# Nanobody variants against a Spo0E-like sporulation regulatory protein

Target, a Spo0E-like protein from Nitrobacteraceae: MDRNLVLLNRNIARLRRDVRLQSCEIEQLIAADLDCTPAAQRLMRAQADLVLFIERRERLIAPAAHER

Starting nanobody (VHH): EVQLVESGGGLVQPGGSLTLSCAASGFTFSNSTMAWYRQAPGKKRELVAGVIYAGSTLYMDSVKGRFTISRDNAKNSVYLQMNSLRAEDTAVYYCAANVVDGSGDDQFYWGQGTLVTVSS

This is the structural model for those sequences.
Amino acid sequence: MDRNLVLLNRNIARLRRDVRLQSCEIEQLIAADLDCTPAAQRLMRAQADLVLFIERRERLIAPAAHER
Amino acid sequence: EVQLVESGGGLVQPGGSLTLSCAASGFTFSNSTMAWYRQAPGKKRELVAGVIYAGSTLYMDSVKGRFTISRDNAKNSVYLQMNSLRAEDTAVYYCAANVVDGSGDDQFYWGQGTLVTVSS
């Protein structure tokens, strides 16, 4: 198994969990009528990182698609 | 089936304005985090702006004060108002949704993209 692919899959799994937990935190803050802006910003940053990691993984598993 | 359909892209001169729209279907829109990403030729896709159900927003630094994201839950739509456009804003813009399903797992969806070209 490619070591780089293993590390990417671990990071993707961690980021998916972070997004889920941040989403739950936001729902709890909204239900409590509390300010959710900091948690929302963290969620959106984690989503952006997740997108980059998924794109990197796709490049690794599809070498022919590494063209511009 | 989830669908995100972007529209509103086109050619605009520097300093001009453009409004992107994204129509969403196939999921509970009011519970989603909606965002716009962009990808310029030869570059990585990057987050431009995002908005959650409660209205909290995030913008990348280079677009703050020029771009405004908004959502209309009654129309299942998200918008990006782009003002004071610059050549470096040229990119394919993608609507994106992060939706948490009933099991607590999130689902991330992309639209097909709409091209914005800022050129004299």
């Amino acid at each position: 198994m490619d070591r780089n692919l293993v590390l990417l899959n671990r990071n993707i799994a961690r980021l998916r969990r972070d997004v889920r937990l941040q989403s739950c935190e936001i729902e709890q803050l909204i239900a409590a009528d509390l300010d959710c802006t900091p948690a929302a910003q963290r969620l959106m940053r984690a989503q952006a990182d997740l997108v980059l990691f998924i794109e990197r993984r796709e490049r690794l598993i599809a070498p022919a698609a590494h063209e511009r | 089936e989830v669908q995100l359909v972007e529209s509103g892209g086109g050619l605009v001169q520097p300093g001009g304005s453009l409004t992107l729209s994204c129509a969403a279907s196939g999921f509970t829109f009011s519970n989603s985090t909606m965002a716009w990403y962009r990808q310029a030729p030869g570059k990585k896709r990057e987050l431009v702006a995002g908005v959650i159900y409660a209205g909290s927003t995030l913008y990348m630094d280079s677009v703050k004060g020029r771009f405004t994201i908004s959502r209309d839950n009654a129309k299942n739509s998200v918008y990006l108002q782009m003002n004071s456009l610059r050549a470096e804003d040229t990119a394919v813009y993608y609507c994106a949704a992060n939706v948490v399903d009933g099991s607590g797992d999130d689902q991330f969806y992309w639209g097909q993209g709409t091209l914005v070209t800022v050129s004299s």

The site lies on the target's helices. It combines nonpolar residues, including I30, A40, M44, A48, L50 and V51, with polar T37, Q41 and Q47 and charged R16, R20, R45 and E55. Numbering is sequential along each chain and follows no antibody scheme.

All structures and binding outcomes here are computed predictions, not measurements. Each variant is made from the running best and compared with it. The first running best is the starting design, which has no reliably predicted position on the target.

## 1. I52D

Compared with the running best, the binder carrying I52D in CDR2 shows a loss of predicted affinity. The mutation trades a branched hydrocarbon for a short, negatively charged side chain. Neither design docks convincingly, so contacts cannot explain the loss.

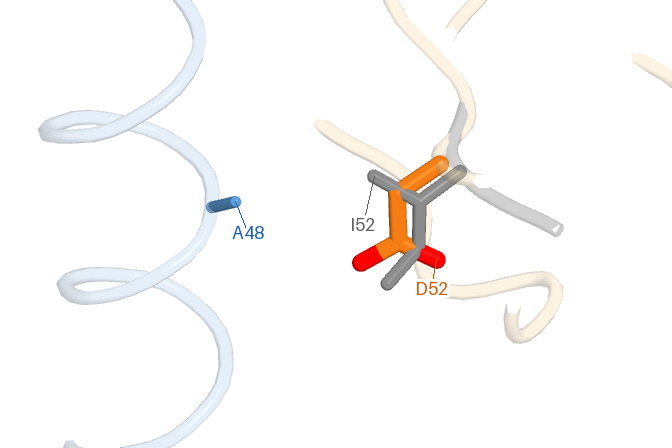
I52D near target A48, with the old binder laid onto the new pose, the old side chain in gray, the new one in orange and the target in blue. Here and below, any dashes link polar atoms that lie close in one sampled model; the description keeps to bonds found in a majority of the models.

## 2. I52L and L58V

With I52L and L58V in CDR2, predicted binding weakens. Both positions stay hydrophobic, but the branch point moves at 52 and the side chain shortens at 58. The binding mode remains uncertain, leaving the cause open, and the starting design is retained.

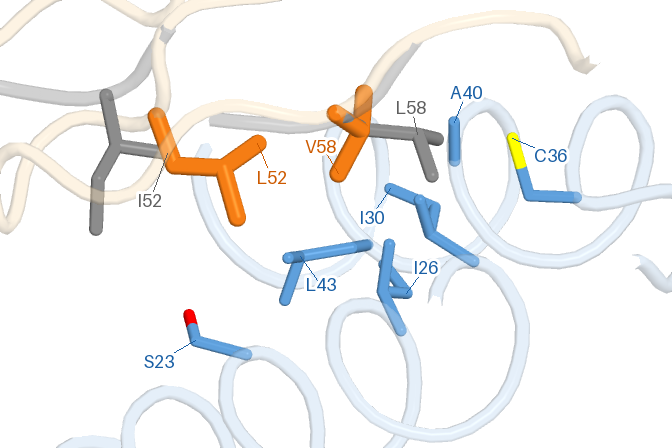
I52L and L58V with target I26, I30, A40 and L43, the old binder overlaid on the new pose.

## 3. V100W

In this model, V100W in CDR3 appears to leave the binder far better at binding the target. The complex now has a defined arrangement, in which W100 rests against target S23. The broad indole ring may supply contact surface that valine lacks. V100W is carried forward.

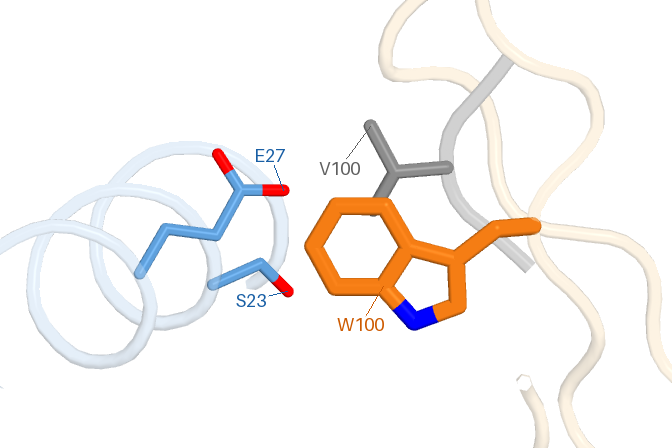
V100W beside target S23 and E27.

## 4. Y53L

Predicted binding with Y53L in CDR2 worsens sharply. Binder Y53 only grazes target I26 and E27, yet with leucine the nanobody can no longer be placed reliably. Such light contacts hardly explain the loss, although the aromatic ring might help shape the loop.

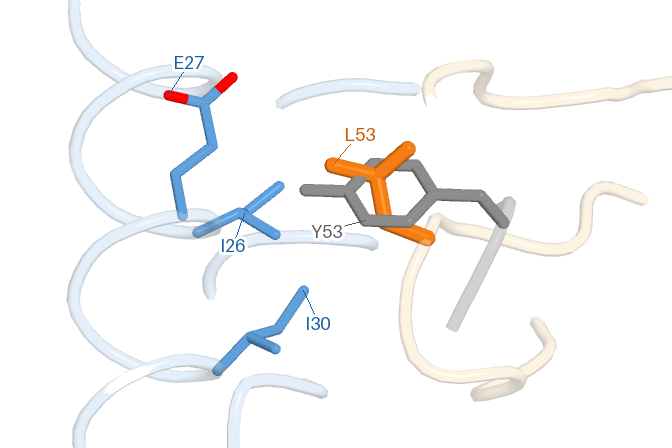
Y53L near target I26, E27 and I30.

## 5. V51I and A54M

Introducing V51I and A54M into CDR2 greatly lowers the binder's predicted affinity. In the running best, V51 brushes target M44 and A54 sits against target I30; the variant has no dependable pose. Both side chains grow, so crowding is plausible, but either could be responsible.

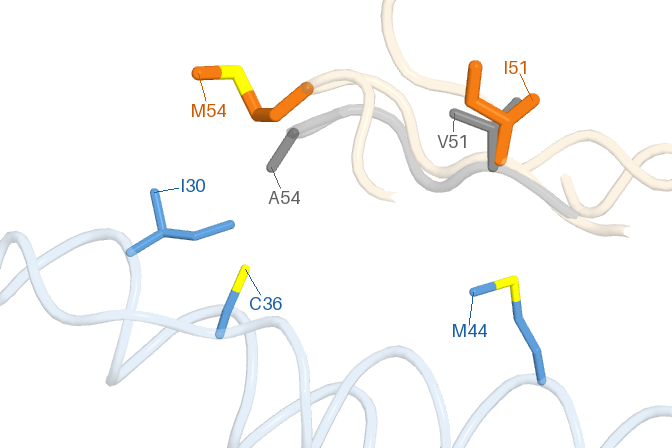
V51I and A54M laid onto the earlier pose, with target I30, C36 and M44.

## 6. A54G and L58N

Following A54G and L58N in CDR2, the modelled complex is much less stable, and its geometry becomes uncertain. Glycine removes the methyl group that meets target I30. Asparagine puts a polar amide where leucine lies across target Q41, M44 and R45. Lost nonpolar contact at either position could account for the result.

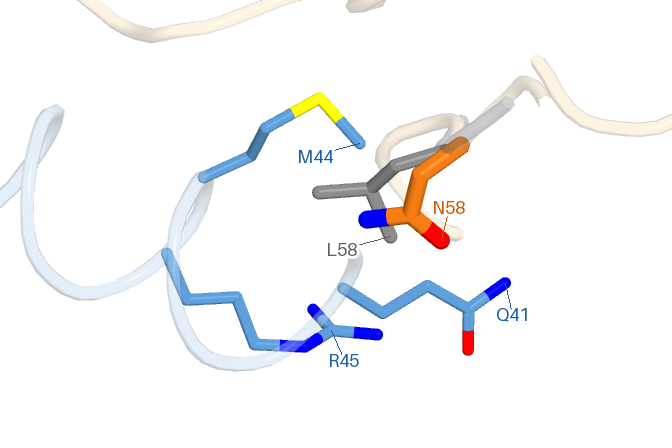
L58N laid onto the earlier pose, with target Q41, M44 and R45.

## 7. G50R

Relative to the running best, the binder carrying G50R in CDR2 shows a large loss of predicted affinity. Binder G50 makes marginal contact with target M44, and the arginine variant finds no clear placement. A long, charged side chain probably fits poorly so close to this methionine.

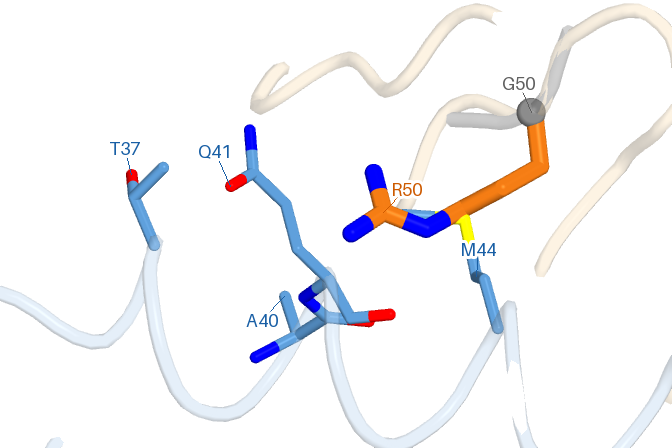
G50R on the earlier pose, with target T37, A40, Q41 and M44.

## 8. T57N and F108W

With T57N in CDR2 and F108W in CDR3, predicted binding weakens greatly and the pose becomes unreliable. Beforehand, T57 forms a backbone hydrogen bond to target Q41, and F108 lies against target Q47 and V51. Asparagine could in principle keep a backbone bond but may alter the local conformation, while tryptophan may be too bulky. The two effects cannot be separated.

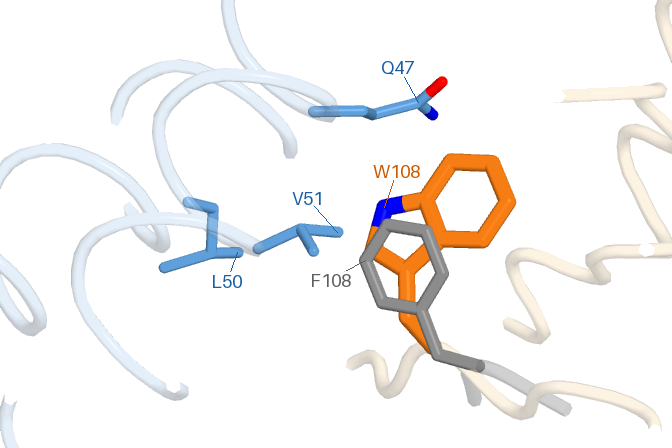
F108W beside target Q47, L50 and V51.

## 9. I52Y and S56G

In this model, I52Y and S56G in CDR2 appear to leave the binder far worse at binding, with no settled orientation. Binder I52 normally nestles against target A40 and M44, where a tyrosine ring may not fit. Glycine also removes the hydroxyl of S56, a residue that hydrogen-bonds to target T37. Either mutation could be costly.

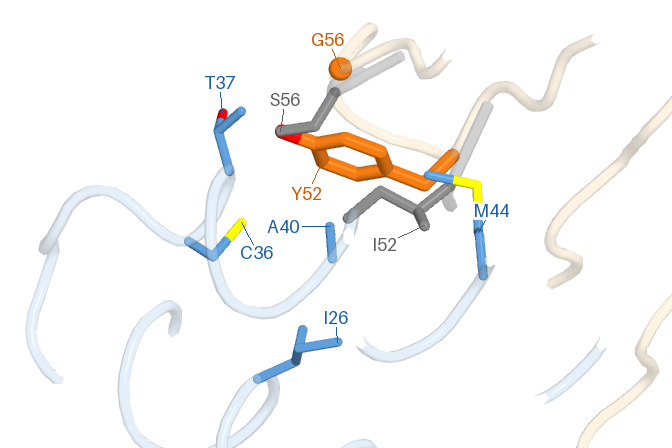
I52Y and S56G on the earlier pose, with target T37, A40 and M44.

## 10. F108Q

Predicted binding with F108Q in CDR3 worsens markedly. The phenyl ring covers target Q47 and V51, whereas the glutamine variant yields no trustworthy complex. This single mutation suggests that a flexible, polar amide cannot replace the ring's flat hydrophobic surface.

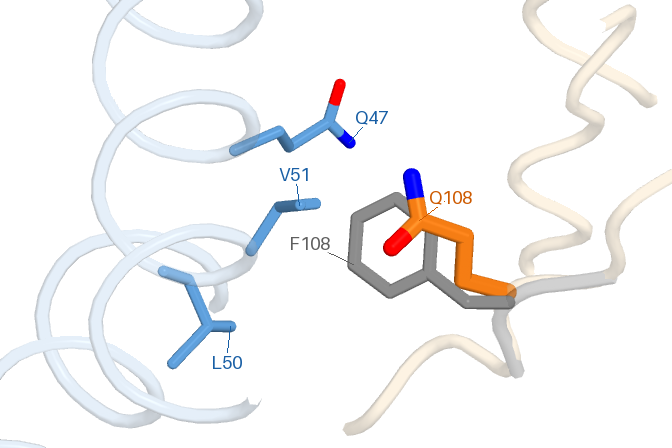
F108Q overlaid on the earlier pose, with target Q47, L50 and V51.

## 11. V51F and S56M

Introducing V51F and S56M into CDR2 sharply lowers predicted affinity and leaves the docking unresolved. Phenylalanine adds bulk at a position that only skims target M44, possibly disturbing the nanobody's own packing. Methionine lacks the hydroxyl that suits S56 to hydrogen bonding with target T37. Their separate costs are unknown.

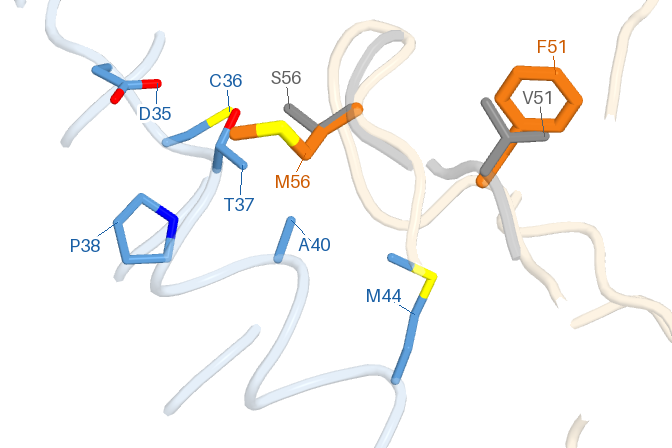
V51F and S56M on the earlier pose, with target C36, T37, A40 and M44.

## 12. S32A and W100V

Following S32A in CDR1 and W100V in CDR3, the modelled complex is more stable. Binder residue 32 has no persistent target contact before or after, and V100 only grazes target S23, where tryptophan made fuller contact. These contacts do not explain the gain.

Because W100V restores the original valine, this variant differs from the start by S32A alone. That mutation therefore accounts for the advance over the start, perhaps by influencing the conformation of CDR1, and tryptophan at 100 proves unnecessary. Whether the reversion itself helps is untested. This variant becomes the running best.

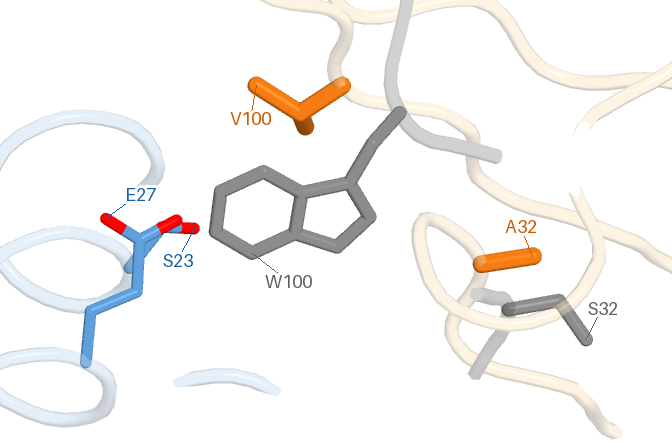
W100V and S32A, with target S23 and E27.

## 13. F108S

Against the running best, the binder carrying F108S in CDR3 shows a large drop in predicted affinity. F108 now contacts target L50 as well as Q47 and V51, and with serine the pose is poorly defined. As with glutamine, the likely cause is loss of hydrophobic cover over this patch.

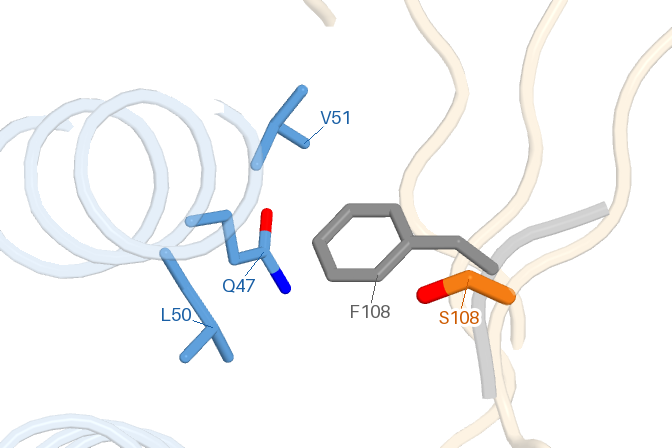
F108S laid onto the earlier pose, with target Q47, L50 and V51.

## 14. I52L

With I52L alone, predicted binding weakens severely. This CDR2 isoleucine fits against target A40 and M44, while its isomer gives no reliable binding mode. Since size and hydrophobicity hardly change, shape appears to matter, consistent with the losses in every other variant that replaces I52.

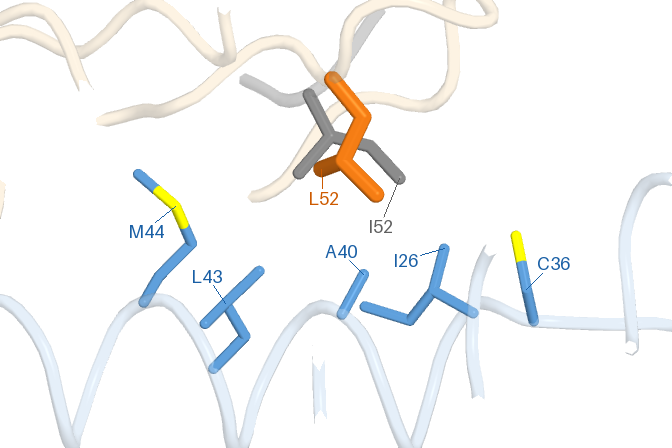
I52L among target I26, C36, A40, L43 and M44.

## 15. N98Q

In this model, N98Q in CDR3 appears to leave the binder better at binding the target. Both amides touch target Q47 and hydrogen-bond to it, but the variant gains a hydrogen bond from binder T33 in CDR1 to the same residue. Glutamine's extra methylene may let Q47 sit where it can engage both partners. N98Q is carried forward alongside S32A.

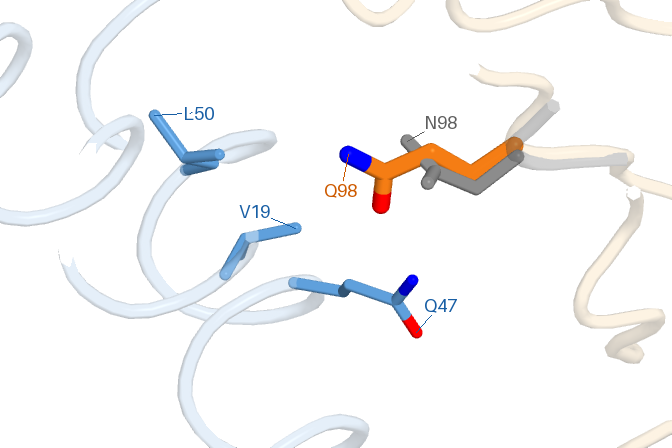
N98Q with target V19, Q47 and L50.

## 16. S56V

Predicted binding with S56V in CDR2 holds about level. Valine gives up the hydrogen bond to target T37 but keeps contact with that residue and also reaches target A40. The added nonpolar contact may offset the lost bond. The running best keeps serine.

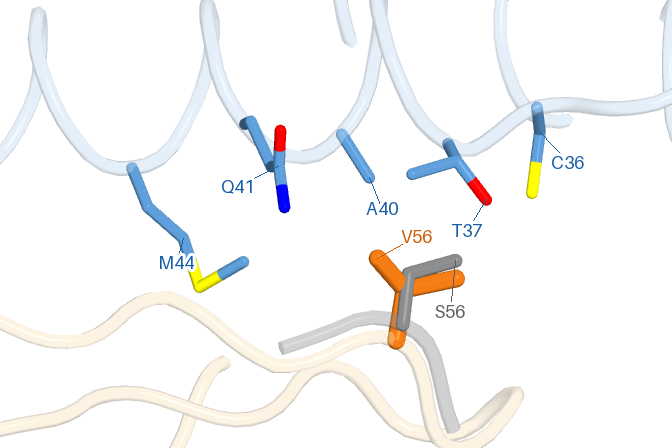
S56V beside target C36, T37, A40 and Q41.

## 17. S56D and D105E

Introducing S56D in CDR2 and D105E in CDR3 greatly lowers predicted affinity, and no credible pose remains. Aspartate places a charge where neutral serine bonds to target T37, and partly burying it could be costly. D105E keeps its charge but lengthens a side chain in faint contact with target R20. S56D is the larger chemical change, though neither mutation is tested alone.

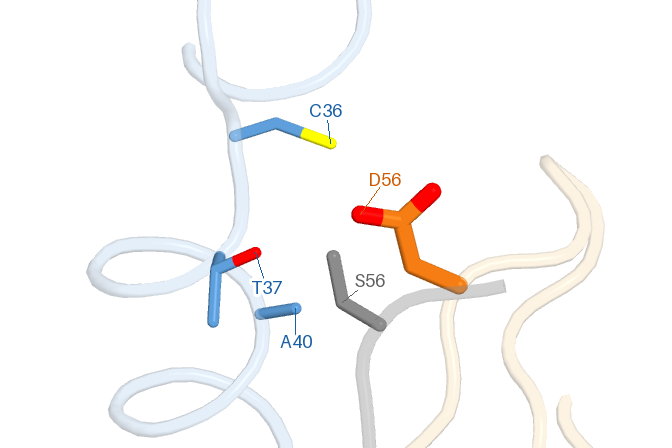
S56D near target C36, T37 and A40.

## 18. G50Y and D106E

Following G50Y in CDR2 and D106E in CDR3, the modelled complex is far less stable and loses its defined arrangement. Tyrosine, like arginine, may crowd the space beside target M44. Binder D106 holds target R16 through a salt bridge and a backbone hydrogen bond, a geometry that the longer glutamate could upset. Either or both may contribute.

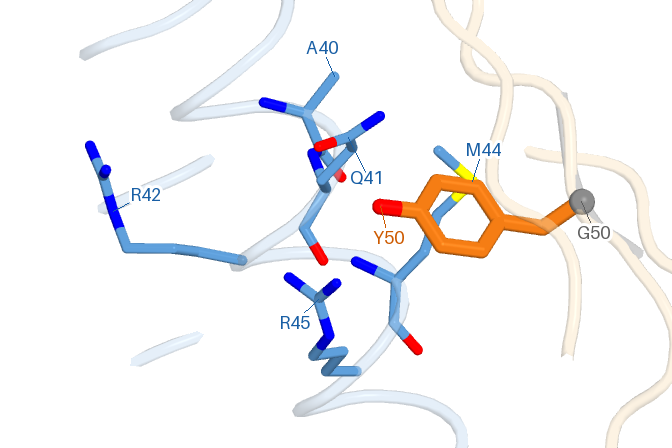
G50Y on the earlier pose, with target A40, Q41, M44 and R45.

## The best design

Variant 15 is the best overall, differing from the start by S32A and N98Q. Its predicted binding is far better than that of the start, although confidence in the modelled interface is only moderate.

Final sequence: EVQLVESGGGLVQPGGSLTLSCAASGFTFSNATMAWYRQAPGKKRELVAGVIYAGSTLYMDSVKGRFTISRDNAKNSVYLQMNSLRAEDTAVYYCAAQVVDGSGDDQFYWGQGTLVTVSS

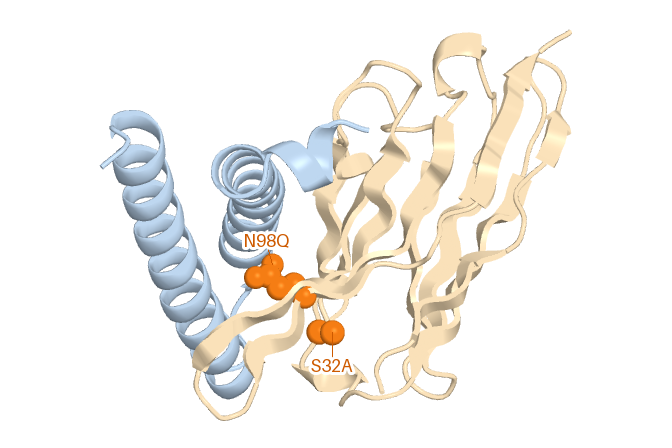
The whole final complex, with the target in pale blue, the binder in pale orange and the side chains changed by S32A and N98Q as orange spheres.

## What the target wants from a binder

The predictions favor closely fitted nonpolar side chains around target M44. Binder I52 and L58 both meet this methionine, and A54 meets target I30. Nearby, binder T57 makes a backbone hydrogen bond to target Q41, and position 56 accepts small, uncharged serine or valine against target T37.

Farther along the helix, the models favor phenylalanine at binder position 108, over target Q47, L50 and V51, and glutamine at 98, which joins binder T33 in hydrogen bonding to Q47. Alanine is preferred to serine at 32 despite making no lasting contact, and with it valine suffices at 100.

Other modelled contacts are not tested individually. Binder D106 pairs with target R16, and G104 makes a backbone hydrogen bond to target R20. From the framework, Y37, K44, L47 and W110 cover the target patch of A48, V51 and L52, while binder R45 forms a salt bridge with target E55.

The predictions argue against replacing binder I52, even with leucine, and against polar residues at 108, leucine at 53 and bulky side chains at 50. Enlarging 51, changing 54 or 58, and placing a charge at 56 also look unfavorable, though that evidence comes only from paired mutations.